A tryptophan on a leucine-rich helix marks the binding site on the target, a polyketide cyclase from Actinomycetes. Neighbouring strands and proline-bearing loops complete a largely hydrophobic surface, which a 79-residue minibinder meets with two helices.

Target sequence: MWKAEASCAASPSRVWQVMSNITAWPEMLPTCDAVEPVDNNQAGPGVNAAYVVRQPRLPKARWVITDWRPGEAFTWVSVVPGIRTTGIHEVTENPDGSTLRVGIDWSGPLAWLPKLLYSRLTKRYLQTEVTTFARLAESQ

Starting binder: SLEELEAKLRQAEEYLRAARRQLRFARRQRREARRRGASPEELEEIEFTIAALEEAIRMARRAIRKLRRRIREERRRRQ

Here is the predicted structure of the unmutated complex.
């Protein structure tokens, strides 16, 4: 699993508001070109909500939320044959505000394929995501 | 090692062949579903499957190219 972490002064609730606003990510993150909800006309995300995400130099991927814990964390999964990619987003309280964590895990019999192709880029993107979310949460 | 790289190449080649077979099957299913007037939900599931297989094929092709390059480099190093 690849993880990145950042701390900020904003409350966990404020961080969550920024991080969970998935359809706004293209306007927030340099690592996200587009997010399109799939078969979803709901007001917001939740378990089973699906999104097609485009990122620079990565394949377009369809992500389905598998765990949604407002104010704390969400997890989503993208599946191709033989490979499961799990994305993890969390916020926890620390004495000076919040700690943000984002992560990617590849599992399945062919997980070595995306590891070979995308490990360096993924590590860089995770760090950019977590620092960008932290900065936005602080900036009001 | 060279043995590990060659094993991964064989696995990627098998994966590519399997993904291409599955893609042809999924495309036939799409044609048949369209002929039957299948529901939007059924068609959307088939389209998702096709997109995932197309992505798997692109990934396998990139991995095969990268592995072949590494194998050539490793063989030169051992001469």
């Amino acid at each position: 699993m690849w993880k990145a972490e950042a701390s900020c002064a904003a409350s966990p609730s404020r961080v969550w508001q920024v991080m969970s606003n998935i359809t706004a990510w293209p306007e927030m993150l340099p690592t996200c070109d587009a997010v399109e909800p799939v078969d979803n006309n709901q007001a917001g995300p939740g378990v089973n909500a699906a999104y097609v995400v485009r990122q620079p130099r990565l394949p377009k991927a369809r992500w389905v939320i598998t765990d949604w814990r407002p104010g704390e964390a969400f997890t989503w999964v993208s599946v191709v044959p033989g490979i499961r990619t799990t994305g993890i987003h969390e916020v926890t309280e620390n004495p000076d505000g919040s700690t943000l964590r984002v992560g990617i895990d590849w599992s399945g019999p062919l997980a070595w394929l995306p590891k070979l192709l995308y490990s360096r880029l993924t590590k860089r993107y995770l760090q950019t995501e977590v620092t960008t979310f932290a900065r936005l949460a602080e900036s009001q | 090692s060279l043995e590990e790289l060659e094993a991964k190449l064989r696995q990627a080649e098998e994966y590519l062949r399997a993904a291409r077979r599955q893609l042809r099957f999924a495309r036939r299913q799409r044609r048949e579903a369209r002929r039957r007037g299948a529901s939007p939900e059924e068609l959307e599931e088939i389209e998702f499957t096709i997109a995932a297989l197309e992505e798997a094929i692109r990934m396998a092709r990139r991995a095969i190219r990268k592995l072949r390059r590494r194998i050539r480099e490793e063989r030169r190093r051992r001469q």

All structures and binding outcomes here are computed, not measured. Each candidate carries replacements in the current lead, initially the starting binder, and these are kept only if it becomes the new lead.

## Candidate 1

The replacements are glutamate 44 to aspartate and glutamate 55 to asparagine, both on helix 2. Glu44 lies near the target's like-charged Asp39, and Glu55 rests on its Pro59. The pair is predicted to be neutral for binding. Asp44 grazes target Arg62, while Asn55 keeps Pro59 and hydrogen-bonds to the target's Lys60 backbone, without evident benefit.

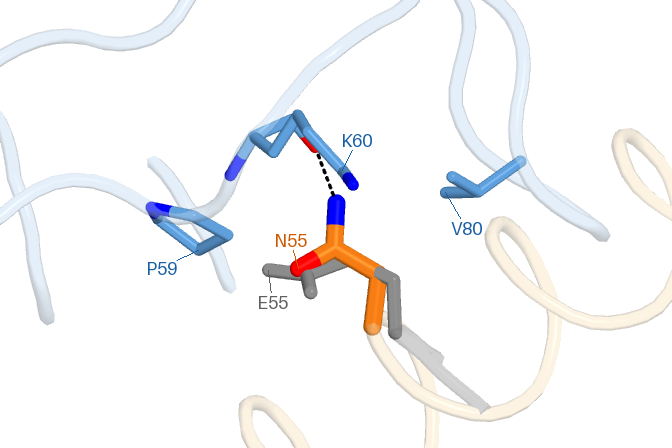
Glutamate 55 to asparagine beside target Pro59, Lys60 and Val80, with the old side chain gray, the new one orange and target residues blue. Only one of the repeated predictions is pictured each time, with dashes for its possible hydrogen bonds; only those that persist from model to model count as bonds in the text.

## Candidate 2

Alanine 63 to glycine alters a helix 2 residue that brushes target Leu113, Leu116 and Leu117. It seems to help predicted binding greatly, and this candidate becomes the lead. The same light contacts remain, so they do not explain the gain. Losing the methyl group may let the helix settle closer.

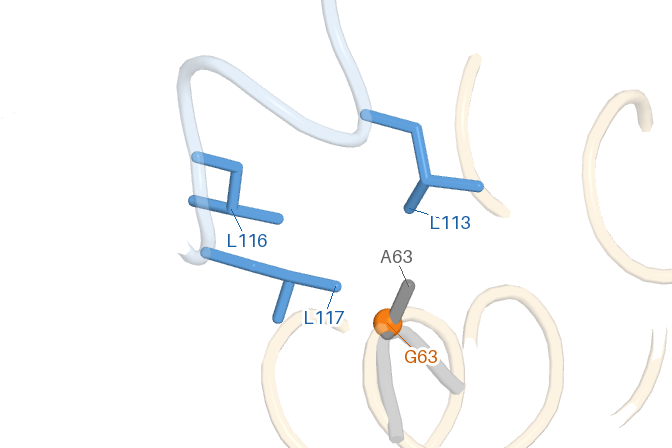
Alanine 63 to glycine beside target Leu113, Leu116 and Leu117.

## Candidate 3

Glutamate 55 to lysine reverses the charge resting on target Pro59. This amounts to a large downgrade in modelled binding. No reliable bound arrangement emerges, possibly because nearby target Lys60 repels the new positive charge.

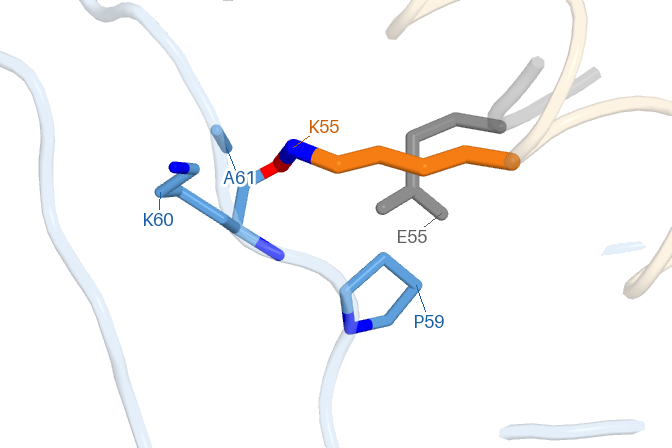
Glutamate 55 to lysine beside target Pro59, Lys60 and Ala61.

## Candidate 4

Glutamate 44 to aspartate, near target Asp39, accompanies methionine 59 to leucine. Met59, on helix 2, nestles among target Ile83, Leu113, Pro114 and Leu117. Predicted binding deteriorates sharply. Asp44 makes no lasting contact, and Leu59 gains target Tyr118 but loses Ile83 and Pro114. Branched leucine may lack methionine's reach.

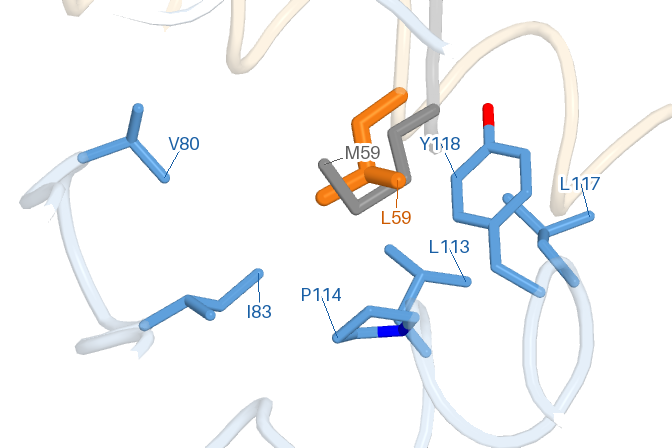
Methionine 59 to leucine among target Ile83, Leu113, Pro114, Leu117 and Tyr118.

## Candidate 5

This candidate combines glutamine 11 to leucine with phenylalanine 48 to tryptophan. Gln11, on helix 1, touches target Leu110 and Trp112 and hydrogen-bonds to Trp112 and the Pro109 backbone. Phe48, on helix 2, leans on target Arg62. With both made, recognition is predicted to deteriorate severely. The binder's placement becomes uncertain, perhaps through lost hydrogen bonds, the bulkier ring, or both.

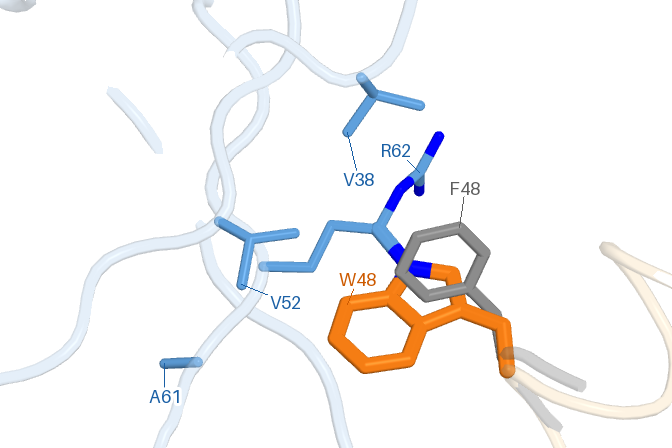
Phenylalanine 48 to tryptophan near target Val38, Val52 and Arg62.

## Candidate 6

Alanine 56 to glycine and alanine 60 to glutamine alter helix 2 residues that graze target Pro81 and Leu113, respectively. The candidate is expected to fall far short of the current lead in binding. No dependable complex is modelled. Glycine may loosen the helix here, or polar glutamine may suit the hydrophobic surface poorly.

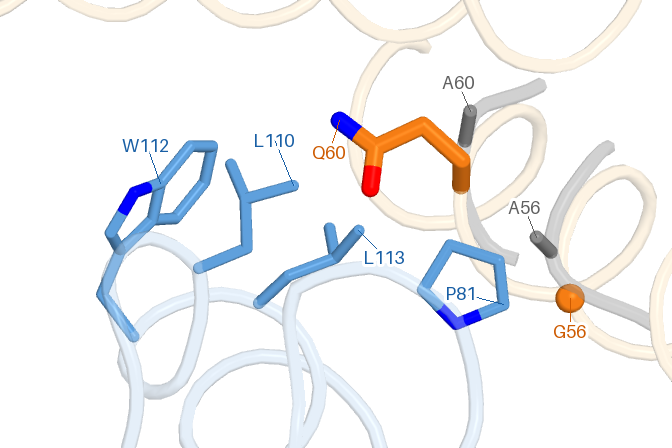
Alanine 56 to glycine and alanine 60 to glutamine, overlaid on the lead's pose near target Pro81 and Leu113.

## Candidate 7

Alanine 12 to methionine enlarges a helix 1 residue lying against target Trp112. In this binder, it is predicted to be highly detrimental to binding. The bound position is unresolved, and a plausible cause is too little room beside the indole ring.

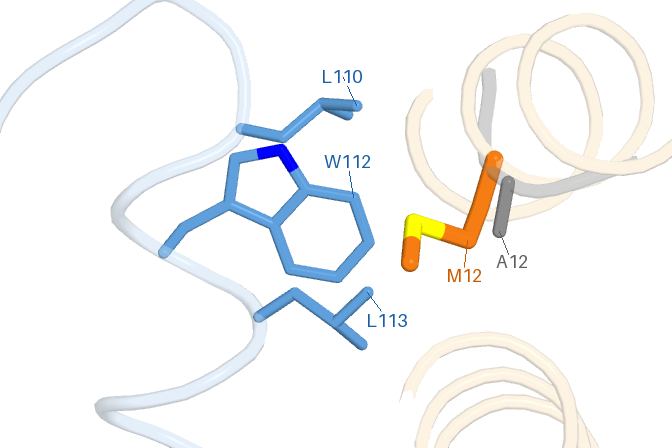
Alanine 12 to methionine, overlaid on the lead's pose near target Leu110, Trp112 and Leu113.

## Candidate 8

Helix 2 receives alanine 52 to threonine and lysine 66 to isoleucine. Ala52 contacts target Val80, while Lys66 touches target Leu116 and hydrogen-bonds to its backbone. The pair appears to help computed binding and is carried forward. Both new residues keep their partners, although the hydrogen bond goes. Branched side chains may fit these aliphatic residues better, but their contributions cannot be separated.

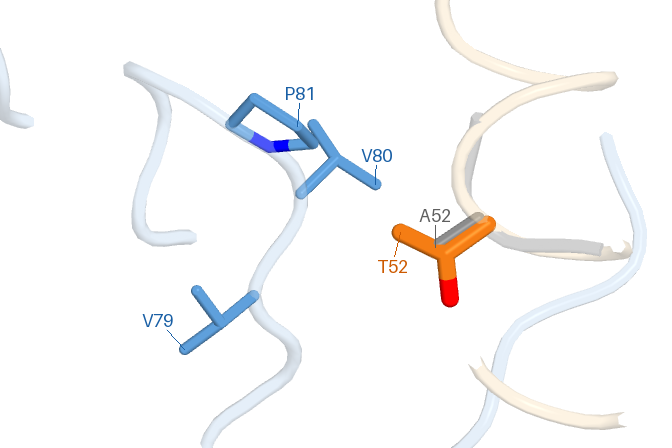
Alanine 52 to threonine beside target Val79, Val80 and Pro81.

## Candidate 9

Glutamate 45 to arginine joins methionine 59 to leucine. Glu45 just reaches target Arg62, and Met59 contacts target Ile83, Leu113, Pro114 and Leu117. The result is a downgrade in predicted binding. Arg45 has no stable partner, and Leu59 again trades Ile83 and Pro114 for target Tyr118. Charge repulsion and poorer packing could each contribute.

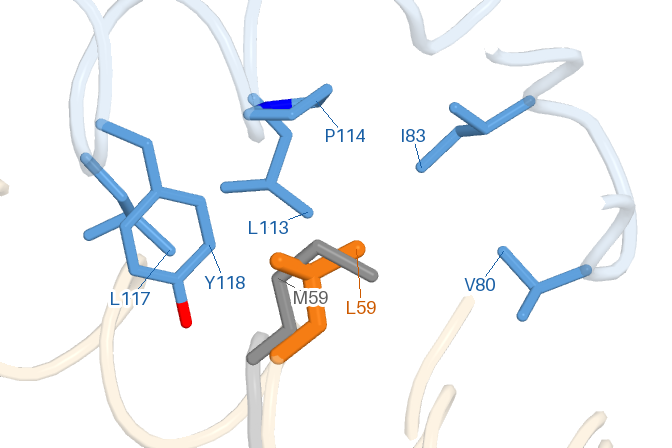
Methionine 59 to leucine among target Ile83, Pro114, Leu117 and Tyr118.

## Candidate 10

The replacements are phenylalanine 25 to alanine and alanine 56 to leucine. Phe25, on helix 1, has no persistent target contact, and Ala56 skims target Pro81. Modelled binding improves, giving a new lead. Ala25 stays off the interface, while Leu56 covers target Val80 and Pro81 as binder Thr52 loses Val80. Leucine may fill a hydrophobic gap, though its effect is not isolated.

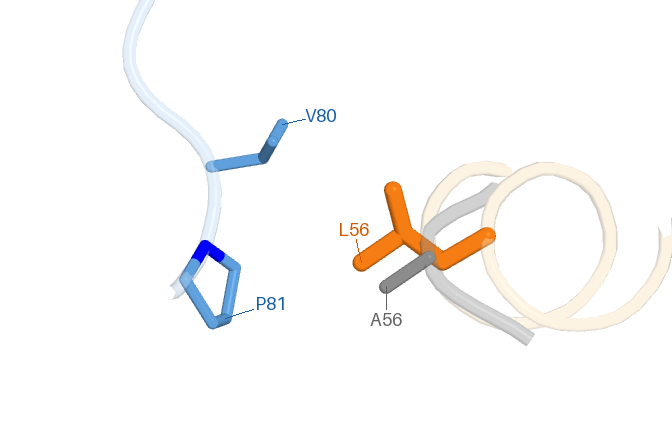
Alanine 56 to leucine beside target Val80 and Pro81.

## Candidate 11

Phenylalanine 48 to leucine comes with glutamate 55 to arginine. Phe48 lies against target Val52 and Arg62, and Glu55 against target Pro59. Should both be made, recognition is expected to deteriorate greatly. Leu48 retains only Val52, Arg55 keeps Pro59, and binder Glu45 loses a salt bridge to target Arg62. Positive charge at position 55 is again suspect, as is the missing ring.

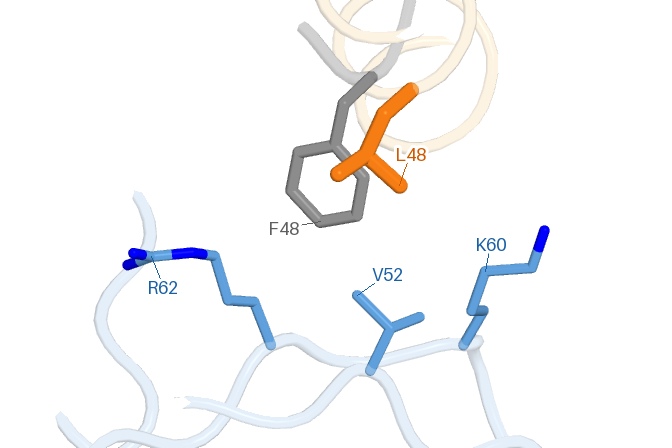
Phenylalanine 48 to leucine near target Val52, Lys60 and Arg62.

## Candidate 12

Glutamine 22 to methionine, on helix 1, and alanine 60 to leucine alter residues that scarcely reach target Pro81 and Leu113, respectively. The candidate is expected to surpass the current lead in binding and succeeds it. Met22 settles on Pro81 and Leu60 on target Leu110 and Leu113, probably burying more hydrophobic surface. Binder Tyr15 leaves Pro81, and its backbone hydrogen bond there, for target Gly82 and Pro109. Binder Thr52 regains target Val80, and Gln11 loses its packing against target Trp112.

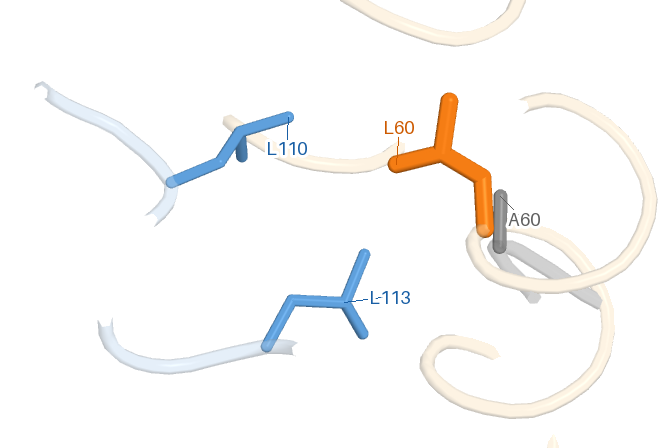
Alanine 60 to leucine beside target Leu110 and Leu113.

## Candidate 13

Alanine 12 to valine adds two methyl groups at a contact with target Trp112. It is predicted to be detrimental to binding. Val12 still meets the ring, but other contacts shift, with binder Met59 exchanging target Pro114 for Ile83 and binder Leu60 losing target Leu113. Even modest bulk may displace the binder.

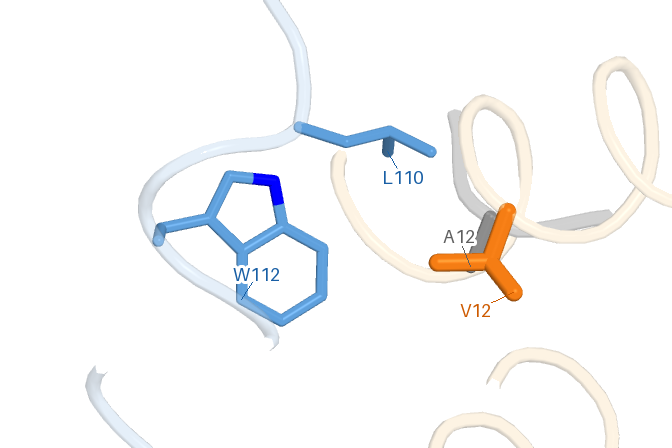
Alanine 12 to valine beside target Leu110 and Trp112.

## Candidate 14

Lysine 8 to asparagine is paired with arginine 61 to lysine. Lys8, on helix 1, lies along target Trp112, whereas Arg61 has no regular target partner. The pair seems neutral for predicted binding. Asn8 keeps Trp112, Lys61 remains unengaged, and binder Met59 loses target Pro114 at no apparent cost.

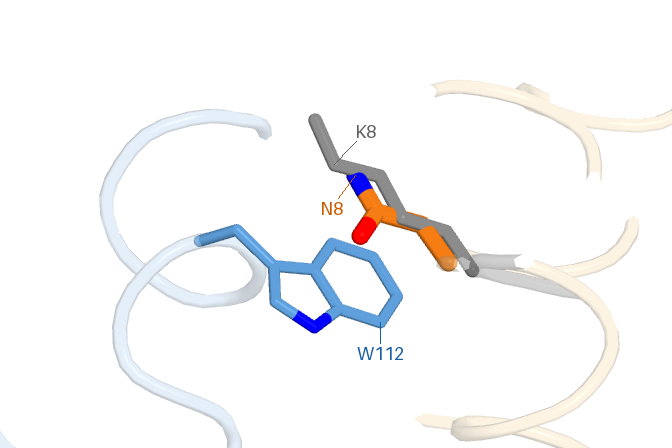
Lysine 8 to asparagine beside target Trp112.

## Candidate 15

Lysine 8 to asparagine and phenylalanine 48 to histidine alter contacts with target Trp112 and Arg62, respectively. Together they count as a neutral change in modelled binding. Both contacts persist, suggesting that histidine's flat ring can stand in for phenylalanine's.

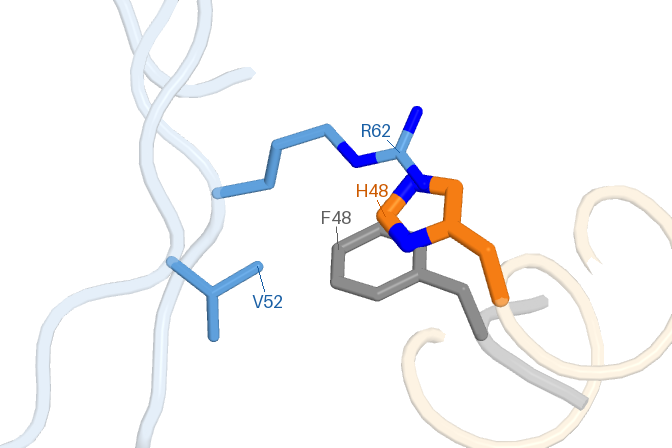
Phenylalanine 48 to histidine beside target Val52 and Arg62.

## Candidate 16

Glutamine 11 to glutamate accompanies leucine 56 to methionine. Gln11 touches target Leu110 and hydrogen-bonds to the target's Trp112 and Pro109 backbone, while Leu56 sits on target Pro81. Computed binding deteriorates. Met56 keeps Pro81, but Glu11 retains only Leu110. Glutamate cannot donate a hydrogen bond to a backbone carbonyl, a plausible but unisolated cause.

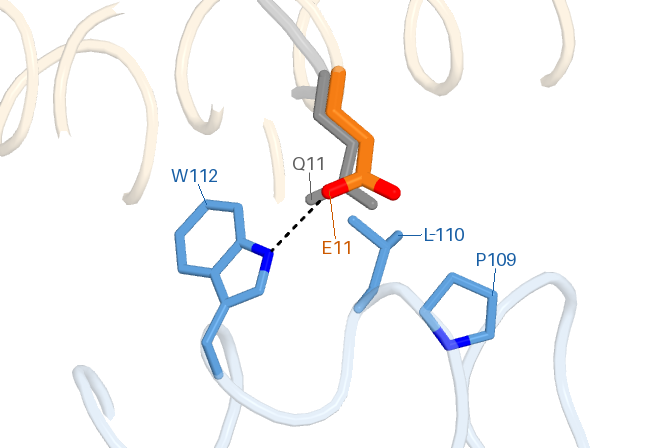
Glutamine 11 to glutamate beside target Pro109, Leu110 and Trp112.

## Candidate 17

Lysine 8 to asparagine, against target Trp112, is now made alone. Recognition is predicted to continue essentially unaltered. Asn8 maintains the contact, while binder Phe48 gains target Val52 and binder Met59 loses target Pro114. The lysine's charge appears dispensable.

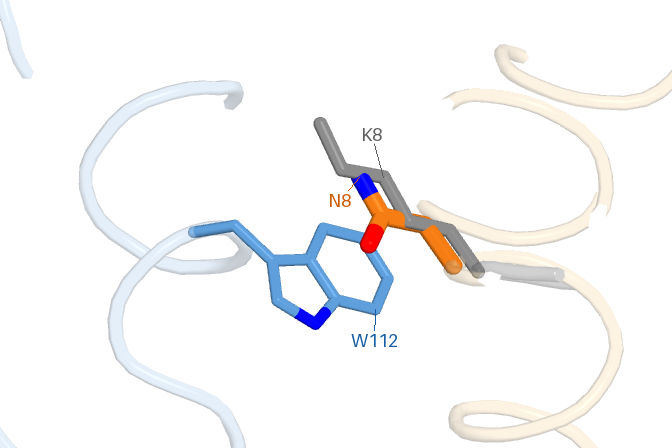
Lysine 8 to asparagine next to target Trp112.

## Candidate 18

Glutamate 55 to lysine is combined with methionine 59 to leucine. Both original residues touch target Pro59, and Met59 also spans target Leu113, Pro114, Leu117 and Tyr118. Binding is expected to fall far below that of the current lead. Lys55 adds target Val80 and a hydrogen bond to the target's Lys60 backbone, but Leu59 keeps only Leu117 and Tyr118, and binder Glu45 loses its salt bridge. The added contacts apparently cannot offset unfavourable charge and reduced packing.

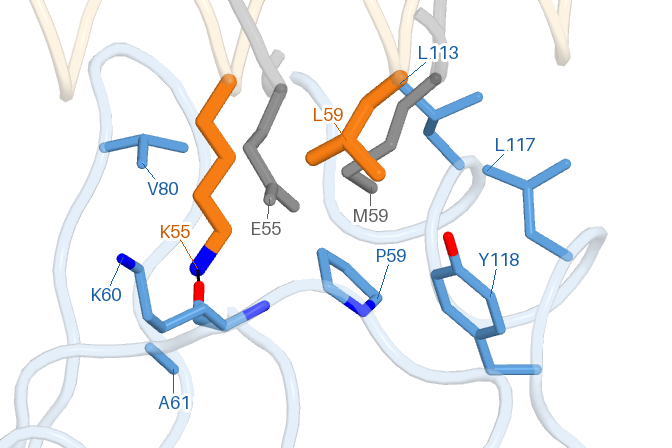
Methionine 59 to leucine and glutamate 55 to lysine near target Pro59, Lys60, Val80, Leu117 and Tyr118.

## Candidate 19

The binder replacements are tyrosine 15 to alanine and arginine 62 to glutamate. Tyr15 covers target Gly82, Pro109 and Leu110, and binder Arg62 rests on target Leu117. The pair is predicted to be neutral for binding. Ala15 keeps only Leu110, and Glu62 still meets Leu117. The contacts do not explain why losing the ring costs so little.

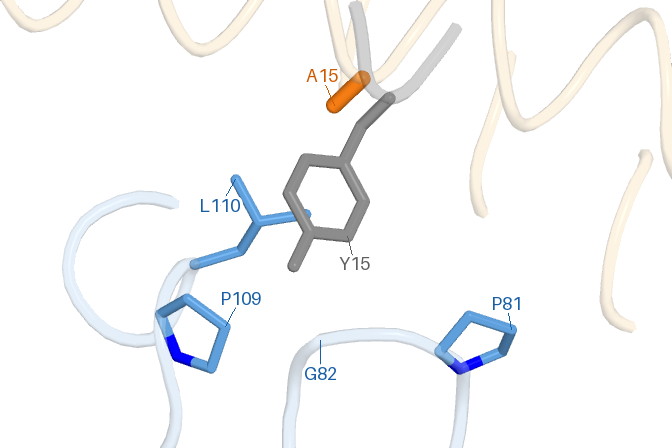
Tyrosine 15 to alanine beside target Gly82, Pro109 and Leu110.

## The resulting design

Candidate 12 is the best design overall and is predicted to bind far better than the starting binder. It carries the new residues Met22, Ala25, Thr52, Leu56, Leu60, Gly63 and Ile66, and its interface is modelled with confidence.

Final sequence: SLEELEAKLRQAEEYLRAARRMLRAARRQRREARRRGASPEELEEIEFTIATLEELIRMLRRGIRILRRRIREERRRRQ

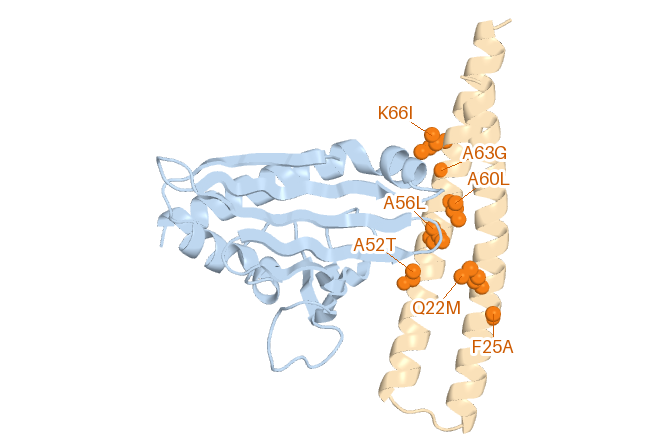
The final complex, with the target pale blue, the binder pale orange and side chains that differ from the start as orange spheres.

The predictions favor broad hydrophobic cover, with small residues where space seems tight. Binder Met59, Leu60, Ile66 and Leu67 line the target helix from Trp112 to Tyr118, while binder Met22, Thr52 and Leu56 cover target Val80 and Pro81. Glycine at binder position 63 is the only gain traced to a single replacement, and alanine is preferred at position 12. At the edges, the favored binder keeps the hydrogen-bonding amide of Gln11, and presents Glu45 and a phenylalanine or histidine at position 48 to target Arg62.

Binder position 8 tolerates asparagine, and positions 15 and 62 tolerate a joint change. The predictions disfavor added bulk at position 12, positive charge at position 55 and, on evidence from paired replacements only, leucine in place of the flexible Met59.